# Nanobody replacements against an ESAT-6-like protein

Target, an ESAT-6-like protein: MAQYSVTFQQIKSAMDTLNQLAGDFKNAVNNLESTEGQLCSMWEGEAKDTFDKAFKQDKVQMDNFYNAIIAYVHALEQILTKYQTTEAANTEIASTRNYQ

Starting nanobody, numbered sequentially along the chain: QVQLVETGGGLVQAGGSLRLSCATSGFTVSKATAGWYRQAPGKERELVASIIRQGNTLYADSVKGRFTISRDNAKNTISLEMNSLKPDDTAVYYCNIYSSDRPVYENWGQGTQVTVSS

This is the structural model for those sequences.
């Protein structure tokens, strides 16, 4: 009984932390992109163009990682919701499970 | 009791646009994770767009850049703006809501049919 409440609270706390870290990561990526833009405004030539191209490719990977974090948060919220609704259904006398 | 009603589907030419709406009652969408799903005949239901409670969004690769999910807290609705529609987007579209803050029974609505003609 207390074991169930602690597990749910631990998963929810982890999800809330993941939400916060996702926001922090997005902000850091935005700041990095802004700083890269400022840096590239300071010089001209092929070296600058090569650097900028490589950065934009790396930005794609940063965006992919951010999207993976958001997918995890979505999945965790589904899991926690189903855990709650399963417990509510078990408290009610729900006959559907008895007819398998 | 949480209820979900999908509207806005219809028949549209390829390249066209539609805006789907998910009206919710018995629940506040501002603190929920919501998703739009679609199911074509003979296929499994798949997630096409998600908005988490912080407001961040996620899209399936097949719709990225063409679909936009949004949340209107004042109207208590979740919307899917669909642009540059393709015949492969033809499906019944469903919304659903998830929240870890309180019990919310998973409840699939009737969905809304989107048909994209070539």
């Amino acid at each position: 009984m207390a074991q169930y409440s602690v597990t749910f609270q631990q998963i929810k706390s982890a999800m809330d932390t993941l939400n916060q870290l996702a926001g922090d990561f997005k902000n850091a990526v935005n700041n990095l992109e802004s700083t890269e833009g400022q840096l590239c405004s300071m010089w001209e030539g092929e070296a600058k163009d090569t650097f900028d191209k490589a950065f934009k490719q790396d930005k794609v990977q940063m965006d992919n990682f951010y999207n993976a974090i958001i997918a995890y948060v979505h999945a965790l919220e589904q899991i926690l919701t189903k855990y709650q609704t399963t417990e509510a259904a078990n408290t009610e006398i729900a006959s559907t499970r008895n007819y398998q | 009791q949480v209820q979900l009603v999908e509207t806005g589907g219809g028949l549209v030419q390829a390249g066209g646009s539609l805006r789907l709406s998910c009206a919710t009652s018995g629940f506040t969408v501002s603190k929920a994770t919501a998703g739009w799903y679609r199911q074509a005949p003979g296929k499994e239901r798949e997630l096409v767009a998600s908005i988490i409670r912080q407001g961040n969004t996620l899209y399936a690769d097949s719709v990225k850049g063409r679909f936009t999910i949004s949340r209107d807290n004042a109207k208590n609705t979740i919307s899917l703006e669909m642009n540059s529609l393709k015949p492969d987007d033809t499906a019944v579209y469903y919304c659903n809501i998830y929240s870890s803050d309180r019990p919310v029974y998973e409840n699939w609505g009737q969905g809304t049919q989107v048909t994209v003609s070539s």

All structures and binding effects here are computed predictions, not experimental measurements.

## Candidate 1

Problem: Binder A34, in CDR1, only grazes target H74. What does A34S do?

Solution: Predicted affinity is essentially unchanged, so the starting design remains the incumbent. Serine also just brushes H74, and its hydroxyl apparently adds nothing.

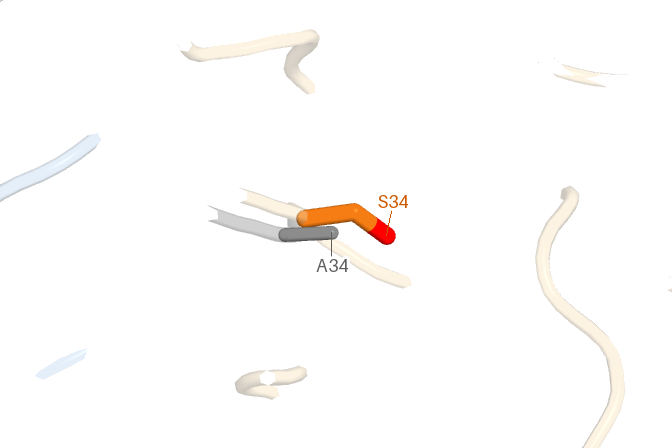
A34S, with the old side chain gray and the new orange; target residues, blue in close-ups, are too distant to appear. In every panel, a dashed line is a polar contact in that particular model; the text goes by what most predictions agree on, which may be fewer bonds.

## Candidate 2

Problem: In CDR3, Y98 lies against target E77, Q78 and T81 and hydrogen-bonds to Q78. How does Y98Q fare?

Solution: Computed binding goes down sharply, and no reliable binding mode emerges. Glutamine can hydrogen-bond, but probably cannot cover the helix as the broad ring does.

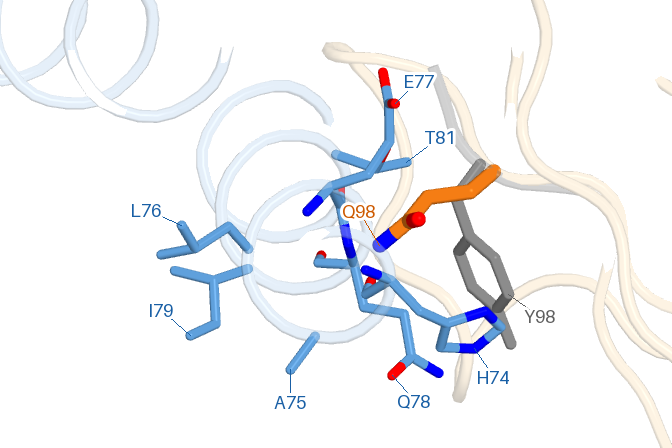
Y98Q overlaid on the incumbent's pose, near target E77, Q78 and T81.

## Candidate 3

Problem: In CDR3, the S99 backbone hydrogen-bonds to target T81, while S100 bonds to target K12, E77 and Q84 and touches L80. What follows from S99Y+S100R?

Solution: Predicted affinity is far lower, with no dependable pose. Either bulky side chain might crowd this closely fitted loop, and arginine could repel target K12.

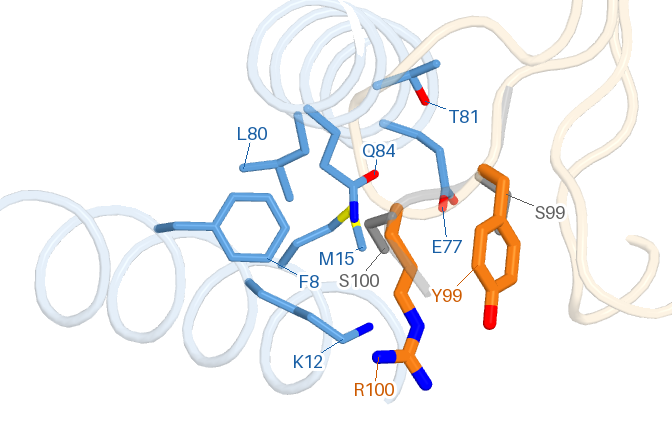
S99Y+S100R overlaid on the incumbent's pose, near target K12, E77 and T81.

## Candidate 4

Problem: Binder S99 bonds through its backbone to target T81, and P103, also in CDR3, skims target Q84. How does S99L+P103H compare?

Solution: The pair is expected to reduce affinity greatly. Its placement is uncertain, but enlarging serine or losing proline's rigidity could distort the loop.

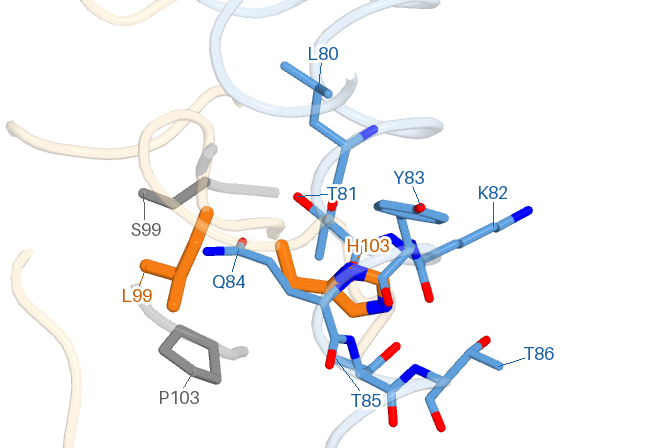
S99L+P103H overlaid on the incumbent's pose, near target T81 and Q84.

## Candidate 5

Problem: S50 in CDR2 touches and hydrogen-bonds to target H74, and Y105 in CDR3 rests on target T85. What does S50A+Y105G do?

Solution: Computed binding goes down, leaving no trustworthy pose. Losing either the serine hydroxyl or the tyrosine ring could be responsible.

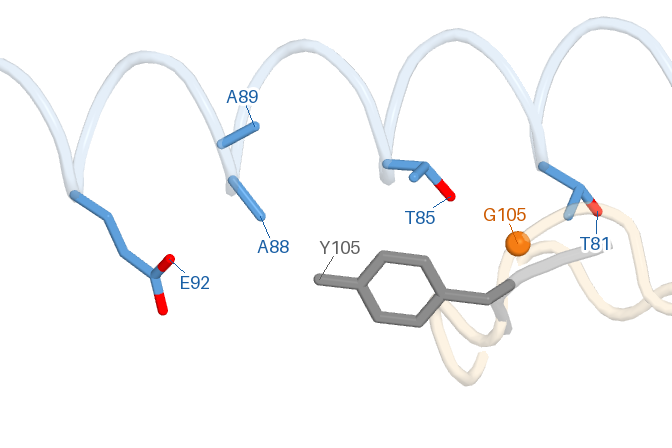
Y105G near target T81, T85 and A88.

## Candidate 6

Problem: R53 in CDR2 sits near the similarly charged target K12, and binder Y98 covers target E77, Q78 and T81. What happens with R53S+Y98R?

Solution: Predicted affinity is much lower, and the complex is poorly defined. Losing the ring may suffice, as in candidate 2, though R53S could contribute.

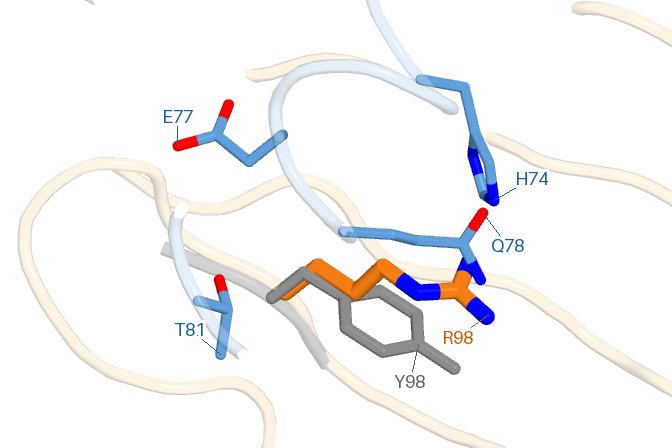
Y98R overlaid on the incumbent's pose, near target E77, Q78 and T81.

## Candidate 7

Problem: In CDR2, I52 contacts target I70 and V73, while N56 touches target I70 and hydrogen-bonds to Y66. How does I52Q+N56Y fare?

Solution: Computed binding goes down steeply, without a credible pose. The longer glutamine or bulkier tyrosine may not fit this patch.

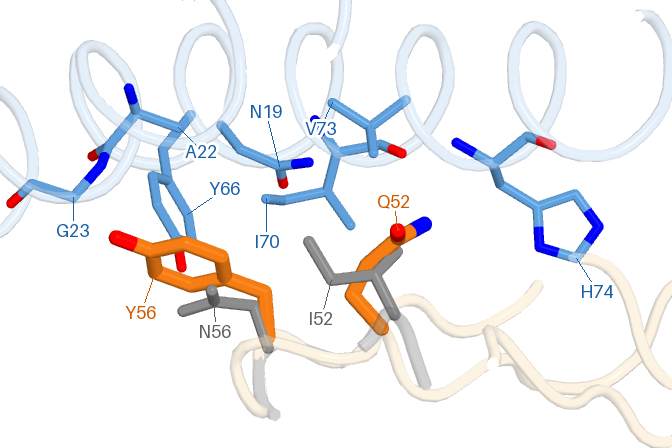
I52Q+N56Y overlaid on the incumbent's pose, near target Y66, I70 and V73.

## Candidate 8

Problem: Binder Y98 lies along target E77, Q78 and T81, and D101 in CDR3 forms a salt bridge with target K12. What does Y98Q+D101Y do?

Solution: It is expected to reduce affinity severely, and no clear pose results. Y98Q was damaging alone, so the cost of removing the charge cannot be separated out.

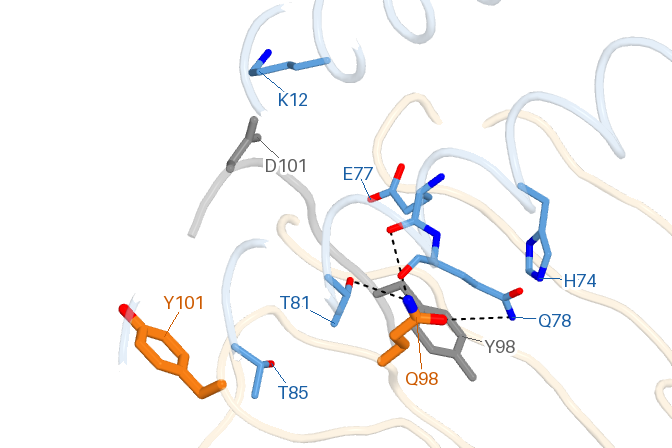
Y98Q+D101Y near target K12, E77 and Q78.

## Candidate 9

Problem: T33 in CDR1 touches target H74 and hydrogen-bonds to E77, while binder Y105 meets target T85. How does T33V+Y105L compare?

Solution: Predicted affinity is lower, and the new contacts are uncertain. Valine resembles threonine but lacks its hydroxyl, a plausible cost, although Y105L may also matter.

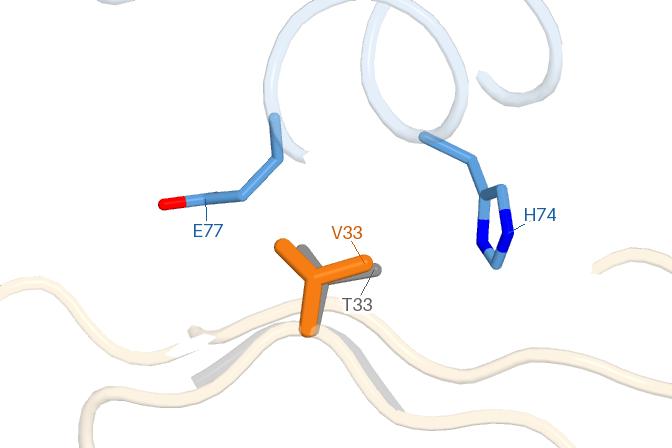
T33V overlaid on the incumbent's pose, near target H74 and E77.

## Candidate 10

Problem: In CDR3, V104 grazes target T81 and T85, and Y105 rests on T85. What follows from V104G+Y105F?

Solution: Computed binding goes up, making this the incumbent. The G104 backbone hydrogen-bonds to target T85, F105 only brushes T81 and T85, and binder E106 gains contact with target K82. Glycine's flexibility may let the backbone approach, though neither replacement is tested alone.

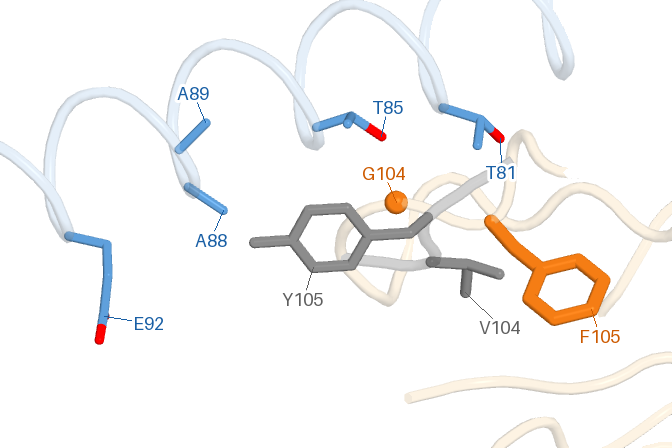
V104G+Y105F near target T81, T85 and A88.

## Candidate 11

Problem: Binder R53, still near target K12, forms a salt bridge with target E77 in the incumbent. What does R53V do?

Solution: Predicted affinity is far lower, with no convincing pose. Attraction to E77 probably outweighs any repulsion from K12, and valine cannot supply it.

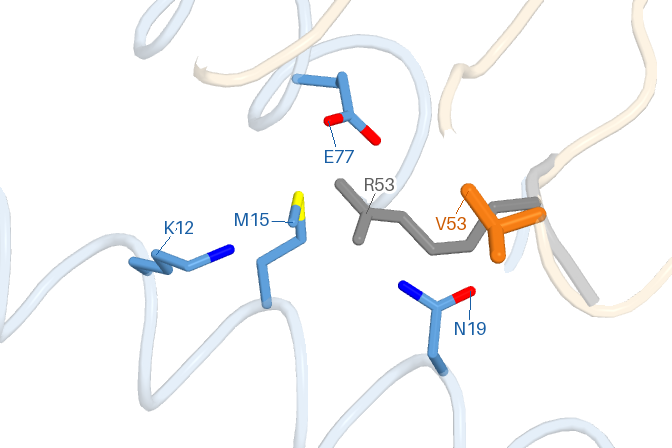
R53V overlaid on the incumbent's pose, near target K12 and E77.

## Candidate 12

Problem: Binder I52 makes hydrophobic contact with target I70 and V73. How does I52T fare?

Solution: It is expected to enhance affinity and is carried forward. T52 touches and hydrogen-bonds to target N19. Binder N56 gains a bond to the N19 backbone and the binder's S100 backbone gains one to target T81, while the contact with target K82 disappears. A small polar side chain seems to suit this edge of the hydrophobic patch.

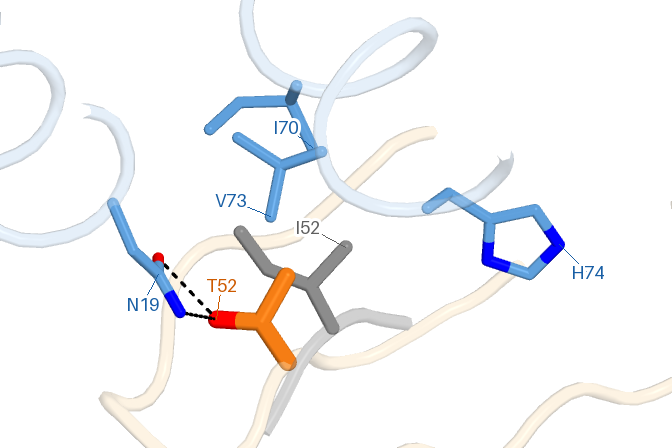
I52T near target N19, I70 and V73.

## Candidate 13

Problem: L58 in CDR2 contacts target N67 and A71, and R102 in CDR3 scarcely reaches target T81. What happens with L58Y+R102Y?

Solution: Predicted affinity is much higher, and both replacements join the incumbent. Y58 spans target N67, I70 and A71, and the Y102 backbone hydrogen-bonds to target Q84. Binder T52, Y59 and K64 gain contacts with target V73, N67 and N64, respectively, while binder S100 loses its T81 bond. Broader ring coverage and a reseated CDR3 could each contribute.

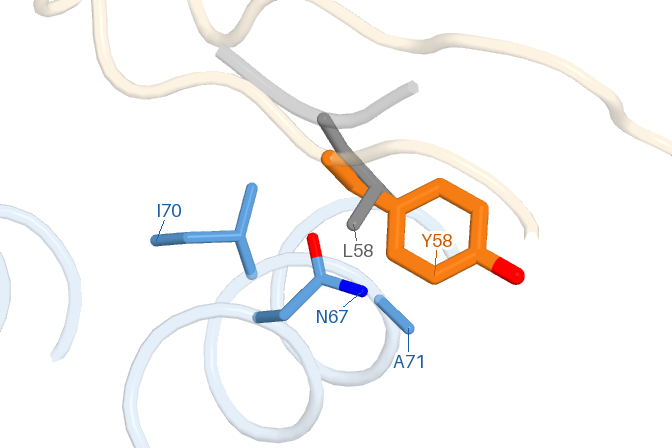
L58Y near target N67, I70 and A71.

## Candidate 14

Problem: Binder Y58 covers target N67, I70 and A71, and binder S99 keeps its backbone bond to target T81. How does Y58L+S99F compare?

Solution: Computed binding goes down markedly, and the pose is unresolved. Reduced coverage at 58, crowding at 99 or both may explain it.

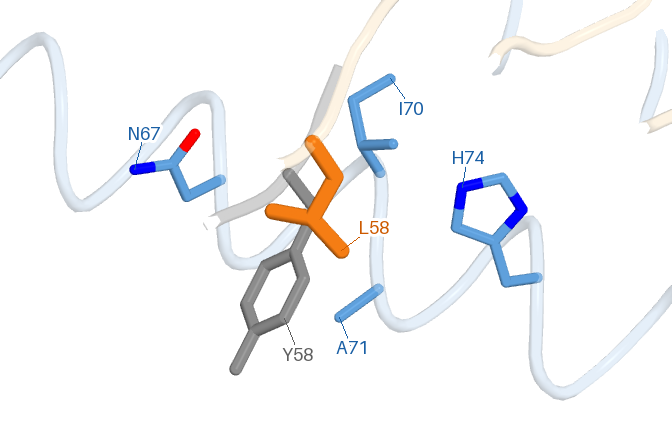
Y58L near target N67, I70 and A71.

## Candidate 15

Problem: Binder D101 pairs with target K12, and binder F105 lightly touches target T81. What does D101K+F105H do?

Solution: Predicted affinity is lower. Neither new residue keeps a stable target contact. Binder S100 loses its side-chain bonds to target K12 and E77 and its contact with L80, though binder R53 gains a salt bridge to target D16. Reversing the charge beside K12 may displace the loop, but F105H could share the blame.

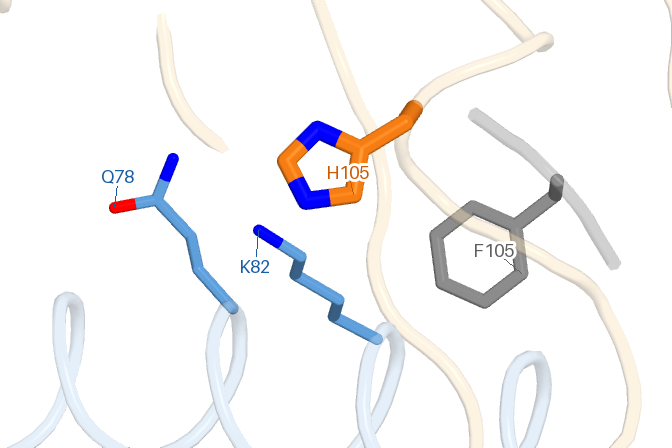
F105H near target Q78 and K82, with the incumbent overlaid on the new pose.

## Candidate 16

Problem: Binder T52 hydrogen-bonds to target N19 and touches V73, while the binder's Y102 backbone bonds to target Q84. What follows from T52I+Y102N?

Solution: The pair is expected to reduce affinity greatly. I52 contacts target N19, I70, V73 and H74 without hydrogen bonding, and N102 has no lasting partner. Binder T33 loses its bond to target E77, and binder Q54 its bonds to the target's D16 and Q20 backbone. Extra packing apparently cannot offset the weakened polar network.

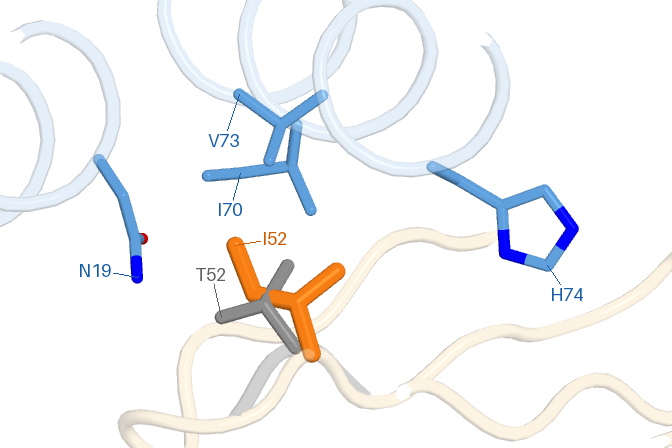
T52I near target N19, I70, V73 and H74.

## Candidate 17

Problem: The binder's S99 backbone bonds to target T81, and its D101 pairs with target K12. How does S99R+D101T fare?

Solution: Computed binding goes down sharply, with no reliable placement. Bulk at 99 and loss of the salt bridge are both plausible causes.

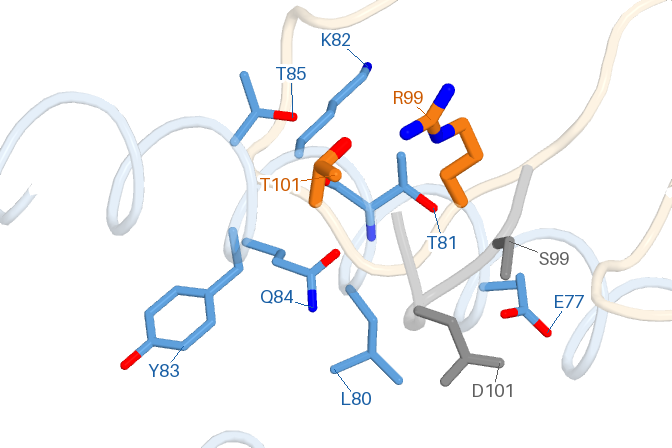
S99R+D101T overlaid on the incumbent's pose, near target E77, T81 and Q84.

## What the predictions favor

The best design is candidate 13, carrying I52T+L58Y+R102Y+V104G+Y105F. Its predicted affinity is far higher than the starting design's, and its interface is modelled with moderate confidence.

Final sequence: QVQLVETGGGLVQAGGSLRLSCATSGFTVSKATAGWYRQAPGKERELVASITRQGNTYYADSVKGRFTISRDNAKNTISLEMNSLKPDDTAVYYCNIYSSDYPGFENWGQGTQVTVSS

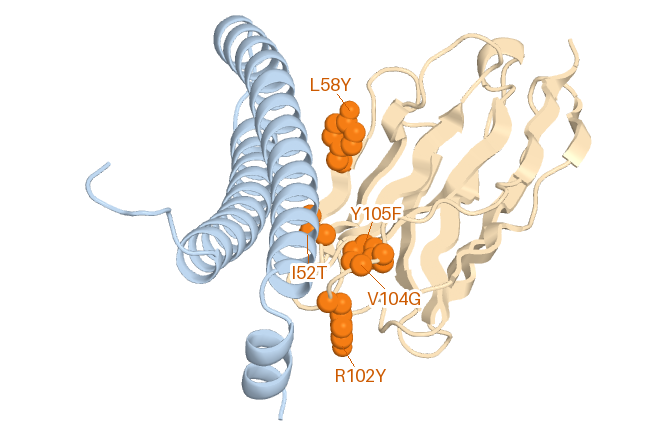
The final complex, with the target pale blue, the binder pale orange and side chains that differ from the start as orange spheres.

At the center of this helical surface, the predictions favor an aromatic binder Y98 against target H74, E77 and Q78, supported by the hydroxyl-bearing binder residues T33, Y37 and S50. They also favor complementary charges, with binder R53 facing target E77 and binder D101 facing target K12.

In CDR2, they favor small polar T52 and N56 near target N19, and the broad Y58 ring over target N67, I70 and A71. In CDR3, they favor serines at 99 and 100, with Y102 and G104 in a loop whose backbone bonds to target E77, T81, Q84 and T85. Support for Y58, Y102 and G104 comes only from paired replacements.

The predictions argue against removing the binder's Y98 ring or R53 charge. Less directly, paired replacements warn against bulk at 99 or 100, losing the acid at 101, and removing the hydroxyls at 33 or 50.